The starting design is an antibody Fv directed at a DUF3489 domain-containing protein from Sphingomonas, and it doesn't settle into any trustworthy position on that target. Every structure and binding effect described here is computed, and none has been measured at the bench.

Target sequence: MAKQTKKLSKSATVKKMLSRGNGATLVEIMKSTGWKEHSCRAFLTGVRKTSNLLKEERPDGKTAYRIEAAPAAARAE

Starting design: VH: QVQLVQSGAEVKKPGASVKVSCKASGYTSTLSYIHWVRQAPGQGLEWMGEISLNPVFINYNEKFNTRVTMTRDTSTSTVYMELSSLRSEDTAVYYCVLLIILSDGTAELYWGQGTTVTVSS VL: DIQLTQSPSFLSASVGDRVTITCSASTSVDDLEWYQQKPGKAPKLLIYTVSNLISGVPSRFSGSGSGTEFTLTISSLQPEDFATYYCHQDFKNPETFGQGTKLEIK

Modelled complex:
């Protein structure tokens, strides 16, 4: 089995950030990607089409976005 | 050392279901994705969906509608892909693909050996 | 869905030739990959994010492009390069692959 190592794409990086329990703020997404605000918001709109994207306040008072984990059996039962 | 091992070949009749396993072990990162990609004989590659492992996130290719189900057994480090209502066009090699996300902004990519599923009357 | 269309679908070439394979996306993508697949084997990633070679991939392989048009170039074809090549995007779900380009010896 061959290991292949690549650098994450900007979209994969944002999905990783959004999948953490603490999510990501818009500013954090902008810093990570180098995208302007409108591009980040457009990306988040796209994420909502395929995922349940939550907008939540962190304990530190900052607004963050987070992908809600789907139950593993959500489809078949 | 990372190991990615799929279950063995299956022969099924139309209308049945098949459940393919993919055991992914030997790594310490808890953020990873298992993708499923299939390839019919002489045809190209087709992405079926993904399941992330911590946190769990599942995204299916809508082409399969409700026929595909992905599940996880954390205690055995195994992901399952089940395809129901099988048709002859579901005859293919099914690959699981492991993407392990590292803290330095890199990812490790591993392809399973493939599982041949044959659907014939 | 983002459709990826490869050109050509089939290519016959000789050892030492320069070959170019193109991938056209139905909408703009910023993360395009190239895979190589030999008969009976799983696909192997060659190039990620348009132009970055995976470690161990020979320097005769290169990728370029932006927006909707991308290319894979092999500068001097070697016997081990005869395979099927696929472009792949993971920018937007569902992830999609091109239909493939089969590169055969002349």
């Amino acid at each position: 089995m061959a290991k292949q190592t690549k650098k994450l794409s900007k979209s994969a990086t944002v999905k990783k950030m959004l999948s953490r329990g603490n999510g990501a703020t818009l500013v954090e997404i902008m810093k990570s990607t180098g995208w302007k605000e409108h591009s980040c918001r457009a990306f988040l709109t796209g994420v909502r089409k395929t995922s349940n994207l939550l907008k939540e306040e962190r304990p530190d008072g900052k607004t963050a976005y987070r992908i809600e984990a789907a139950p593993a059996a959500a489809r078949a039962e | 050392q990372v190991q990615l091992v799929q279950s063995g070949a299956e022969v099924k009749k139309p209308g049945a279901s098949v459940k393919v396993s993919c055991k992914a072990s030997g790594y310490t990162s808890t953020l990873s994705y298992i993708h499923w990609v299939r390839q019919a004989p002489g045809q190209g590659l087709e992405w079926m969906g993904e399941i992330s492992l911590n946190p769990v996130f599942i995204n299916y290719n809508e082409k399969f509608n409700t026929r595909v189900t992905m599940t996880r057994d954390t205690s055995t480090s195994t992901v399952y892909m089940e395809l129901s209502s099988l048709r002859s066009e579901d005859t293919a090699v099914y690959y699981c693909v492991l993407l392990i996300i590292l803290s330095d902004g890199t990812a490790e990519l591993y392809w399973g050996q493939g599982t041949t599923v044959t659907v014939s009357s | 869905d983002i459709q990826l269309t490869q050109s050509p679908s089939f290519l016959s070439a000789s050892v030492g030739d320069r070959v170019t394979i193109t991938c056209s996306a139905s909408t703009s993508v910023d993360d395009l990959e190239w895979y190589q697949q030999k008969p009976g084997k799983a696909p192997k990633l060659l190039i990620y994010t348009v132009s970055n070679l995976i470690s161990g991939v020979p320097s005769r392989f290169s990728g370029s492009g932006s927006g909707t048009e991308f290319t894979l170039t092999i500068s001097s074809l070697q016997p081990e390069d005869f395979a099927t090549y696929y472009c792949h995007q993971d920018f937007k779900n569902p992830e999609t692959f091109g239909q493939g380009t089969k590169l055969e010896i002349k």

Binder residues carry H: for the heavy chain or L: for the light chain, and residues without a prefix belong to the target. Numbering runs sequentially along each chain, with no antibody scheme applied. Each design is made from, and compared with, the parent sequence, meaning the best one up to that point.

The first design, H:L31E, swaps a hydrophobic side chain in CDR-H1 for an acidic one. With the starting pose so uncertain, we can't say what H:Leu31 touches. For this variant, we'd expect binding to be on par with the parent sequence's. H:Glu31 lies against Lys16 and forms salt bridges with Lys16 and Arg20. The charges match, but exposed ion pairs often return little more than the cost of shedding their water, which may be the case here. The leucine stays.

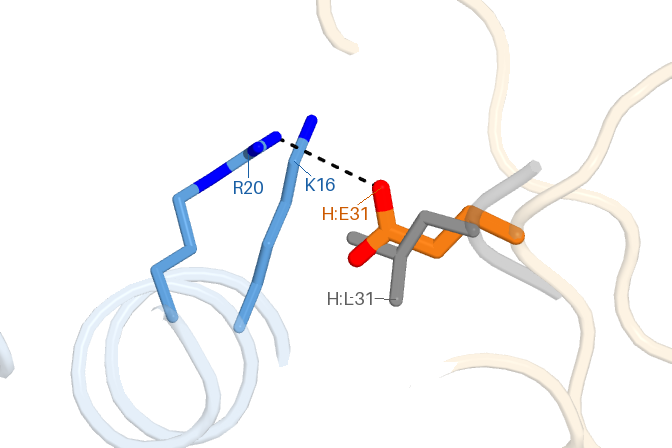
H:L31E beside Lys16 and Arg20, with the old side chain in gray, the new one in orange and target residues in blue. Throughout, dashed lines are the polar contacts of just the one model drawn; the text goes by what most predictions agree on, which may be fewer bonds.

H:A107Q puts a longer, polar side chain into CDR-H3, where H:Ala107 likewise has no reliable contacts. With it introduced, the predicted affinity holds steady. H:Gln107 makes a main-chain hydrogen bond to the backbone of Lys6. Alanine has the same backbone groups, so the extra side-chain atoms probably add little, and the mutation is dropped.

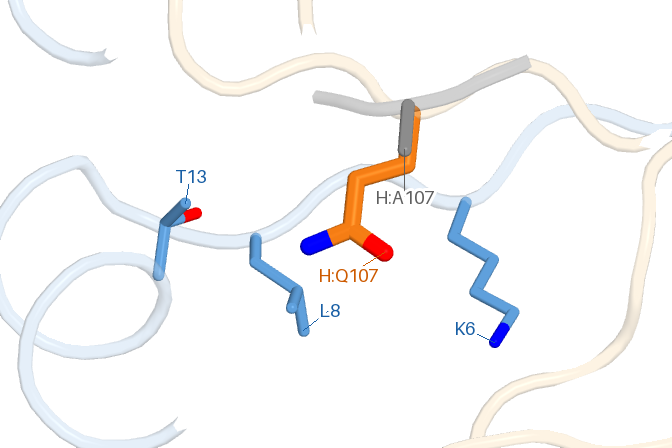
H:A107Q near Lys6, Leu8 and Thr13, with the old binder laid onto the new pose.

L:Y48N replaces a framework aromatic with a small amide. Again, the old residue's partners can't be assigned. The modelled interaction gains strength over the parent sequence, and the mutation is carried forward. L:Asn48 rests against Lys6 and hydrogen-bonds to the backbone of Lys7. A plausible reading is that a short polar group lets the target's N-terminal strand come close and satisfies its main chain, where a bulky ring would be in the way.

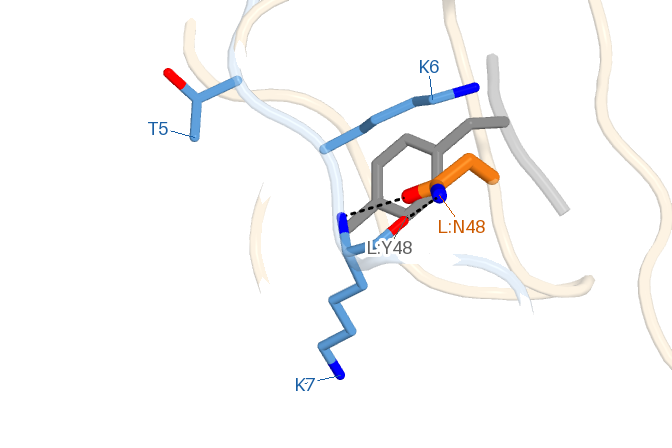
L:Y48N alongside Thr5, Lys6 and Lys7.

In CDR-H2, H:F57W enlarges an aromatic residue that leans on Ile67. We'd expect this variant to bind more strongly than the parent sequence. H:Trp57 keeps the Ile67 contact and also reaches Lys15 and Ser51. The broader indole seems to span a patch that the phenyl ring only partly covers, and the long aliphatic stem of a lysine is a good partner for an aromatic face. This design becomes the parent sequence.

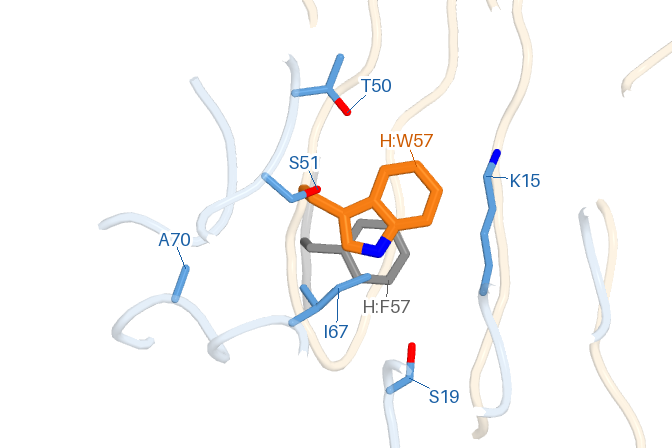
H:F57W among Lys15, Ser19, Thr50, Ser51, Ile67 and Ala70.

H:G105R adds a long, basic side chain to CDR-H3, at a glycine whose main chain hydrogen-bonds to that of Leu8. With the arginine in place, the computed affinity is essentially unchanged. The backbone bond survives. Elsewhere, H:Trp57 gains a hydrogen bond to Ser19 and H:Asp104 a salt bridge with Lys16, while H:Leu102 loses its backbone bond to Lys16 and H:Leu109 shifts its packing from Gln4 to Lys6. These changes may simply cancel, and the glycine is retained.

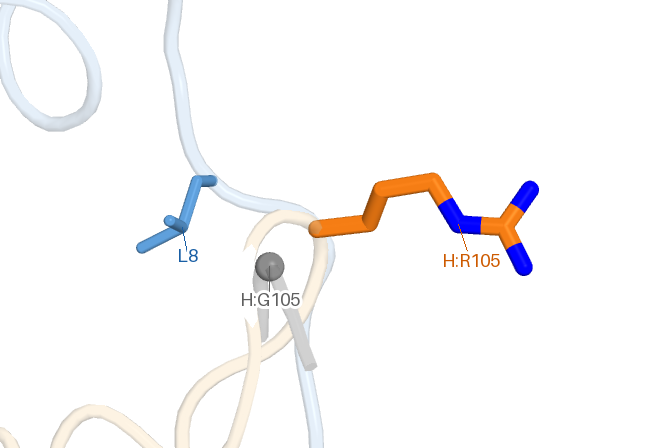
H:G105R next to Leu8.

The next design combines H:I58T in CDR-H2 with H:L99E in CDR-H3. H:Ile58 only grazes Thr50 and Ala76, while H:Leu99 sits against Lys6. The predicted interaction loses a great deal of strength against the parent sequence, so neither mutation is kept. H:Thr58 brushes Thr50 and Ser51, and H:Glu99 forms a salt bridge with Lys6. H:Thr106 also picks up Thr5, and H:Leu109 comes off Gln4. One possibility is that a carboxylate in the leucine's place costs more in desolvation than the salt bridge repays, but the two mutations aren't tested separately, and either could be responsible.

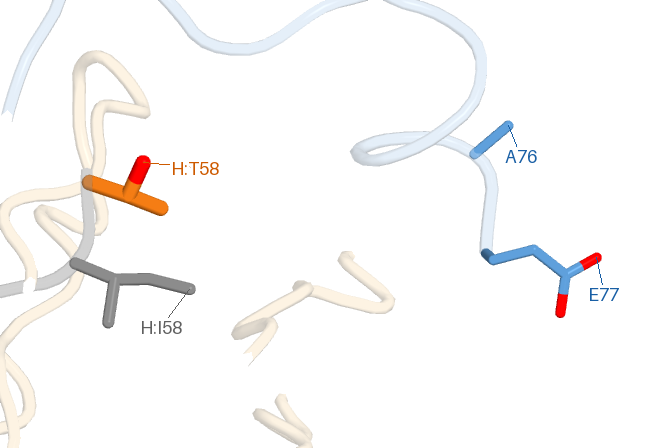
H:I58T with Ala76 and Glu77.

L:D90T changes a CDR-L3 aspartate that hydrogen-bonds to Ser9 and has a backbone hydrogen bond with Ser11. For this variant, we'd expect weaker binding than the parent sequence's. L:Thr90 finds no lasting partner, and the whole pose shifts. H:Leu31 moves from Lys16 to Arg20 and H:Tyr33 takes up Lys16, while H:Glu50 loses its salt bridge with Lys15 and H:Pro55 leaves Ser19. An aspartate is well suited to polar groups at the start of a helix, so it probably anchors the binder in a way that neutral, branched threonine cannot. L:Asp90 stays.

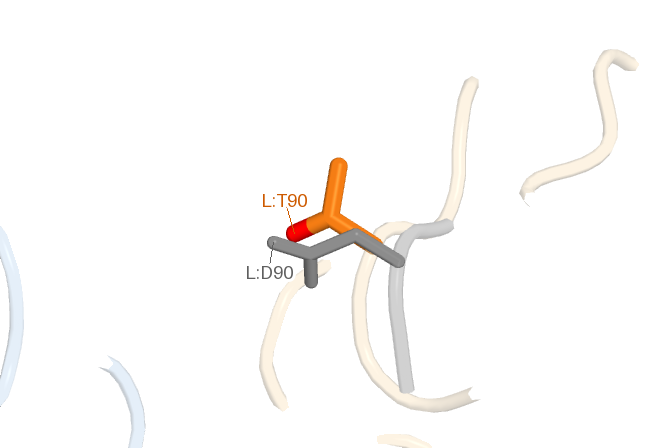
L:D90T with the old binder laid onto the new pose and no target residue close enough to draw.

H:I101L moves a methyl branch on a CDR-H3 side chain that nestles against Leu8 and Lys16. With leucine introduced, the predicted affinity falls, and the isoleucine is kept. H:Leu101 touches the same residues, so the contacts don't explain the loss. Isoleucine's beta branching may fit better or help hold the loop's shape. Either way, a swap between isomers isn't automatically neutral.

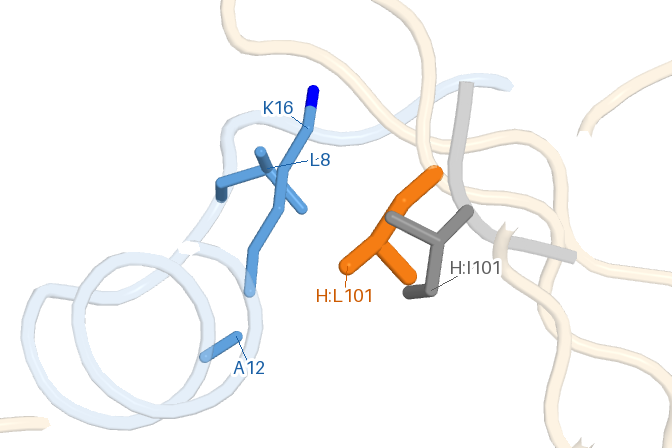
H:I101L with Leu8, Ala12 and Lys16.

Further along that loop, H:S103D puts an acid where the serine makes only glancing contact with Lys16. The modelled interaction keeps the strength of the parent sequence. H:Asp103 forms a salt bridge with Arg20, but as with H:L31E, pairing with this arginine brings no clear benefit, perhaps because water competes well for both charges. The serine remains.

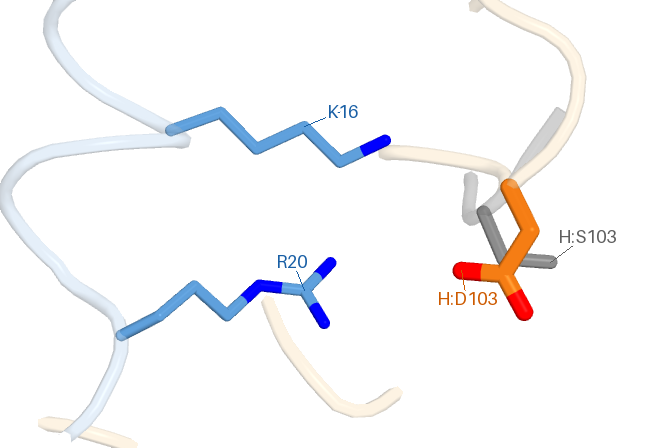
H:S103D near Lys16 and Arg20.

L:F91K trades a CDR-L3 phenylalanine, which lies against Trp35, for a flexible, charged residue. Here we'd expect stronger binding than the parent sequence's, and the mutation is carried forward. L:Lys91 merely skims Ser11 and Phe43, while over in the heavy chain H:Trp57 gains a hydrogen bond to Ser19. The lysine's own contacts hardly account for the gain. It may be that removing the rigid ring lets the rest of the interface seat more comfortably.

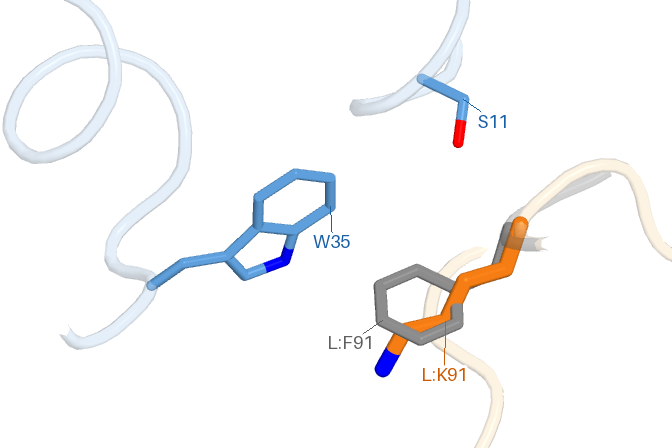
L:F91K beside Ser11 and Trp35.

L:K91E then reverses the charge at that position, replacing the lysine and its light contact with Ser11 and Phe43. With glutamate introduced, the computed affinity holds steady. L:Glu91 rests on Trp35, as the phenylalanine does in the earlier designs. Since opposite charges do about equally well, the advantage over phenylalanine likely comes from having a flexible polar side chain, with neither a positive charge nor Trp35 contact deciding it. The parent sequence keeps its lysine.

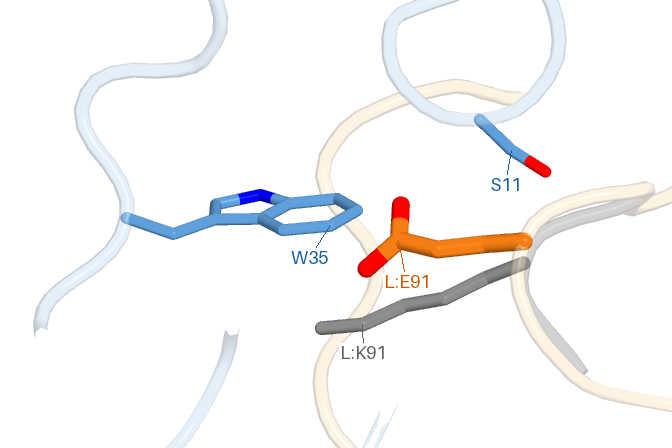
L:K91E beside Ser11 and Trp35.

H:Y110T shrinks a residue at the end of CDR-H3 whose ring contacts Met1 and Lys3. The predicted interaction is about as strong as the parent sequence's. H:Thr110 still touches Met1, and H:Thr106 gains Thr5, while H:Leu99 and H:Leu109 lose their packing against Lys6 and Gln4, respectively. The target's extreme N-terminus may be too mobile to reward a large ring. With nothing gained, the tyrosine stays.

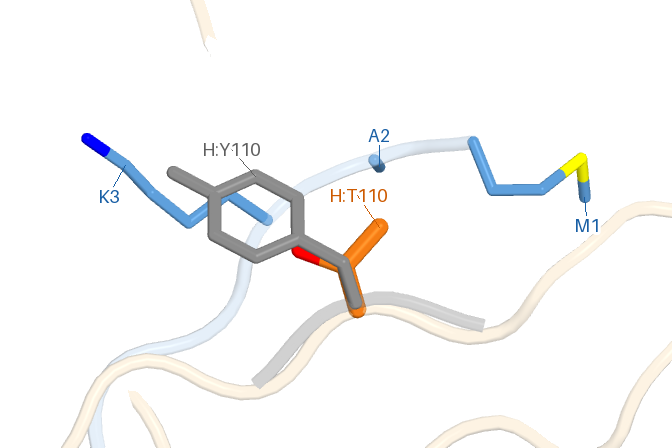
H:Y110T with Met1, Ala2 and Lys3.

Another design pairs L:E33S in CDR-L1 with L:N48F in the framework. L:Glu33 forms a salt bridge with Lys6, and L:Asn48 touches that same lysine while bonding to the Lys7 backbone. With both mutations introduced, the predicted affinity falls sharply, and the binder no longer has a dependable pose. The pair removes a countercharge and a hydrogen bond from the same stretch of target and puts a ring back at position 48. That fits the reading of L:Y48N, although the damage can't be divided between the two mutations. Both are discarded.

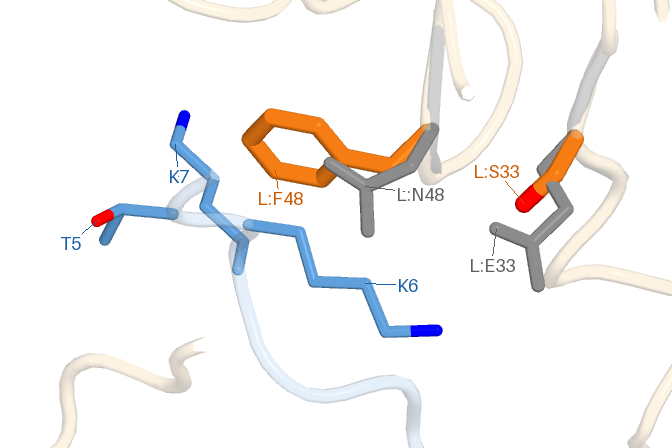
L:N48F and L:E33S near Thr5, Lys6 and Lys7, with the variant laid onto the earlier design's pose.

H:P55N in CDR-H2 comes together with L:E95Y in CDR-L3. H:Pro55 sits against Ser19 and Ala69, and L:Glu95 is just within reach of Lys15. The modelled interaction gains strength over the parent sequence, and both mutations are carried forward. H:Asn55 hydrogen-bonds to Ser19 and contacts Ile67 and Ala69, whereas L:Tyr95 remains at the fringe of Lys15.

The surrounding contacts reorganize too. The main-chain bond to Ala70 passes from H:Val56 to H:Asn54, H:Val56 meets Asn52, and H:Tyr33 settles on Lys15. Hydrogen bonds from H:Trp57 to Ser19 and from H:Asn59 to Thr50 are lost. Releasing proline's backbone constraint could explain the rearrangement, but without single mutants neither mutation can claim the gain.

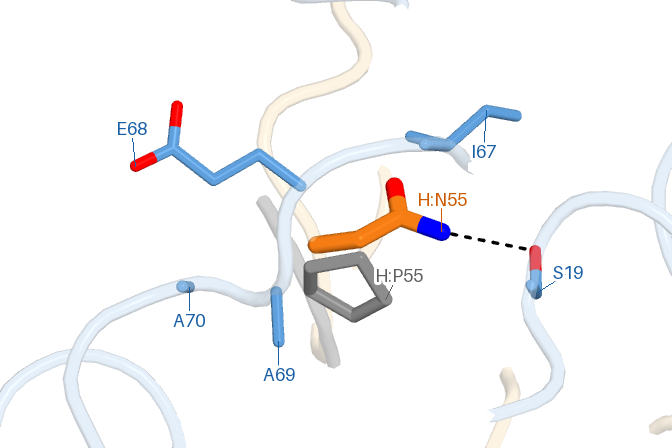
H:P55N among Ser19, Ile67, Glu68, Ala69 and Ala70, with the old binder laid onto the new pose.

L:N48D turns the amide that contacts Lys6 and bonds to the Lys7 backbone into a similarly sized acid. For this variant, we'd expect binding on par with the parent sequence's. L:Asp48 preserves those interactions and adds packing against Lys7. H:Glu108 gains a salt bridge with Lys3, while H:Thr106 loses Thr5 and L:Thr49 loses Lys7. Small size and hydrogen bonding seem to matter more here than charge, even beside lysines. The asparagine is retained.

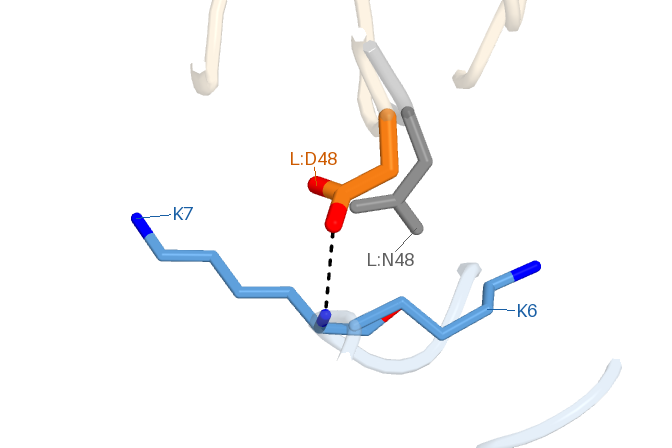
L:N48D alongside Lys6 and Lys7.

H:Y33F removes the hydroxyl from a CDR-H1 tyrosine that lies against Lys15. With phenylalanine introduced, the predicted affinity stays about level. H:Phe33 keeps the Lys15 contact, though H:Trp57 loses touch with Thr50. The ring apparently does the useful work at this position, and the parent sequence is left as it is.

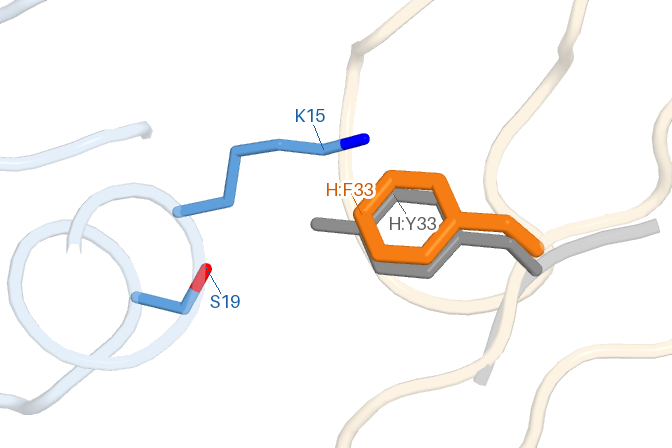
H:Y33F with Lys15 and Ser19.

The best design overall carries H:P55N, H:F57W, L:Y48N, L:F91K and L:E95Y. It is predicted to bind far better than the starting design, and its interface is modelled with confidence.

Final design: VH: QVQLVQSGAEVKKPGASVKVSCKASGYTSTLSYIHWVRQAPGQGLEWMGEISLNNVWINYNEKFNTRVTMTRDTSTSTVYMELSSLRSEDTAVYYCVLLIILSDGTAELYWGQGTTVTVSS VL: DIQLTQSPSFLSASVGDRVTITCSASTSVDDLEWYQQKPGKAPKLLINTVSNLISGVPSRFSGSGSGTEFTLTISSLQPEDFATYYCHQDKKNPYTFGQGTKLEIK

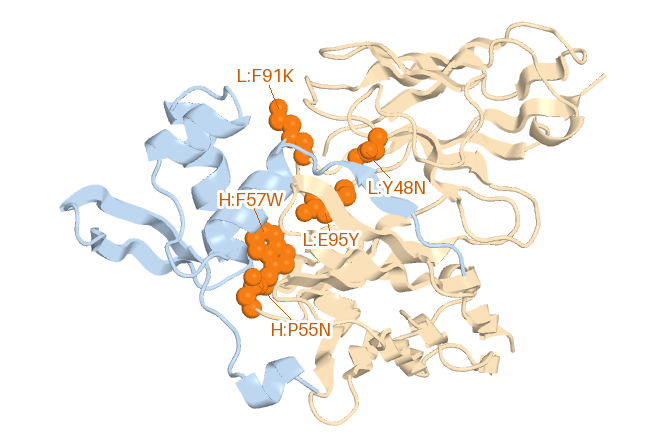
The whole final complex, with the target in pale blue, the binder in pale orange and the side chains that differ from the start as orange spheres.

For this target, the predictions favor a binder that holds the N-terminal strand largely by its main chain. H:Gly105, H:Ala107 and H:Leu109 pair with the backbones of Leu8, Lys6 and Gln4, respectively, and larger side chains at the first two bring no benefit. The light chain completes that grip with an acid, L:Glu33, facing Lys6, and a short hydrogen-bonding residue, L:Asn48 or L:Asp48, at the Lys7 backbone. Nearby, the models prefer L:Asp90 to threonine beside Ser9 and Ser11, and H:Ile101 to leucine against Leu8 and Lys16. Around Lys15, Ser51 and Ile67 they favor the broad ring of H:Trp57, with H:Glu50 and an aromatic at heavy position 33 also engaging Lys15. Light position 91 does better with a flexible residue of either charge than with phenylalanine, while H:Asn55 and L:Tyr95 are supported only as a pair.

The predictions argue against an aromatic ring at light position 48 and against stripping away the polar partners of Lys6 through Ser11. They also disfavor the combination of H:I58T and H:L99E. Although the target is rich in lysine and arginine, adding acids just to make salt bridges never improves predicted binding in these designs. The models respond better to side chains sized for their site and to hydrogen bonds that hold the target's backbone in place.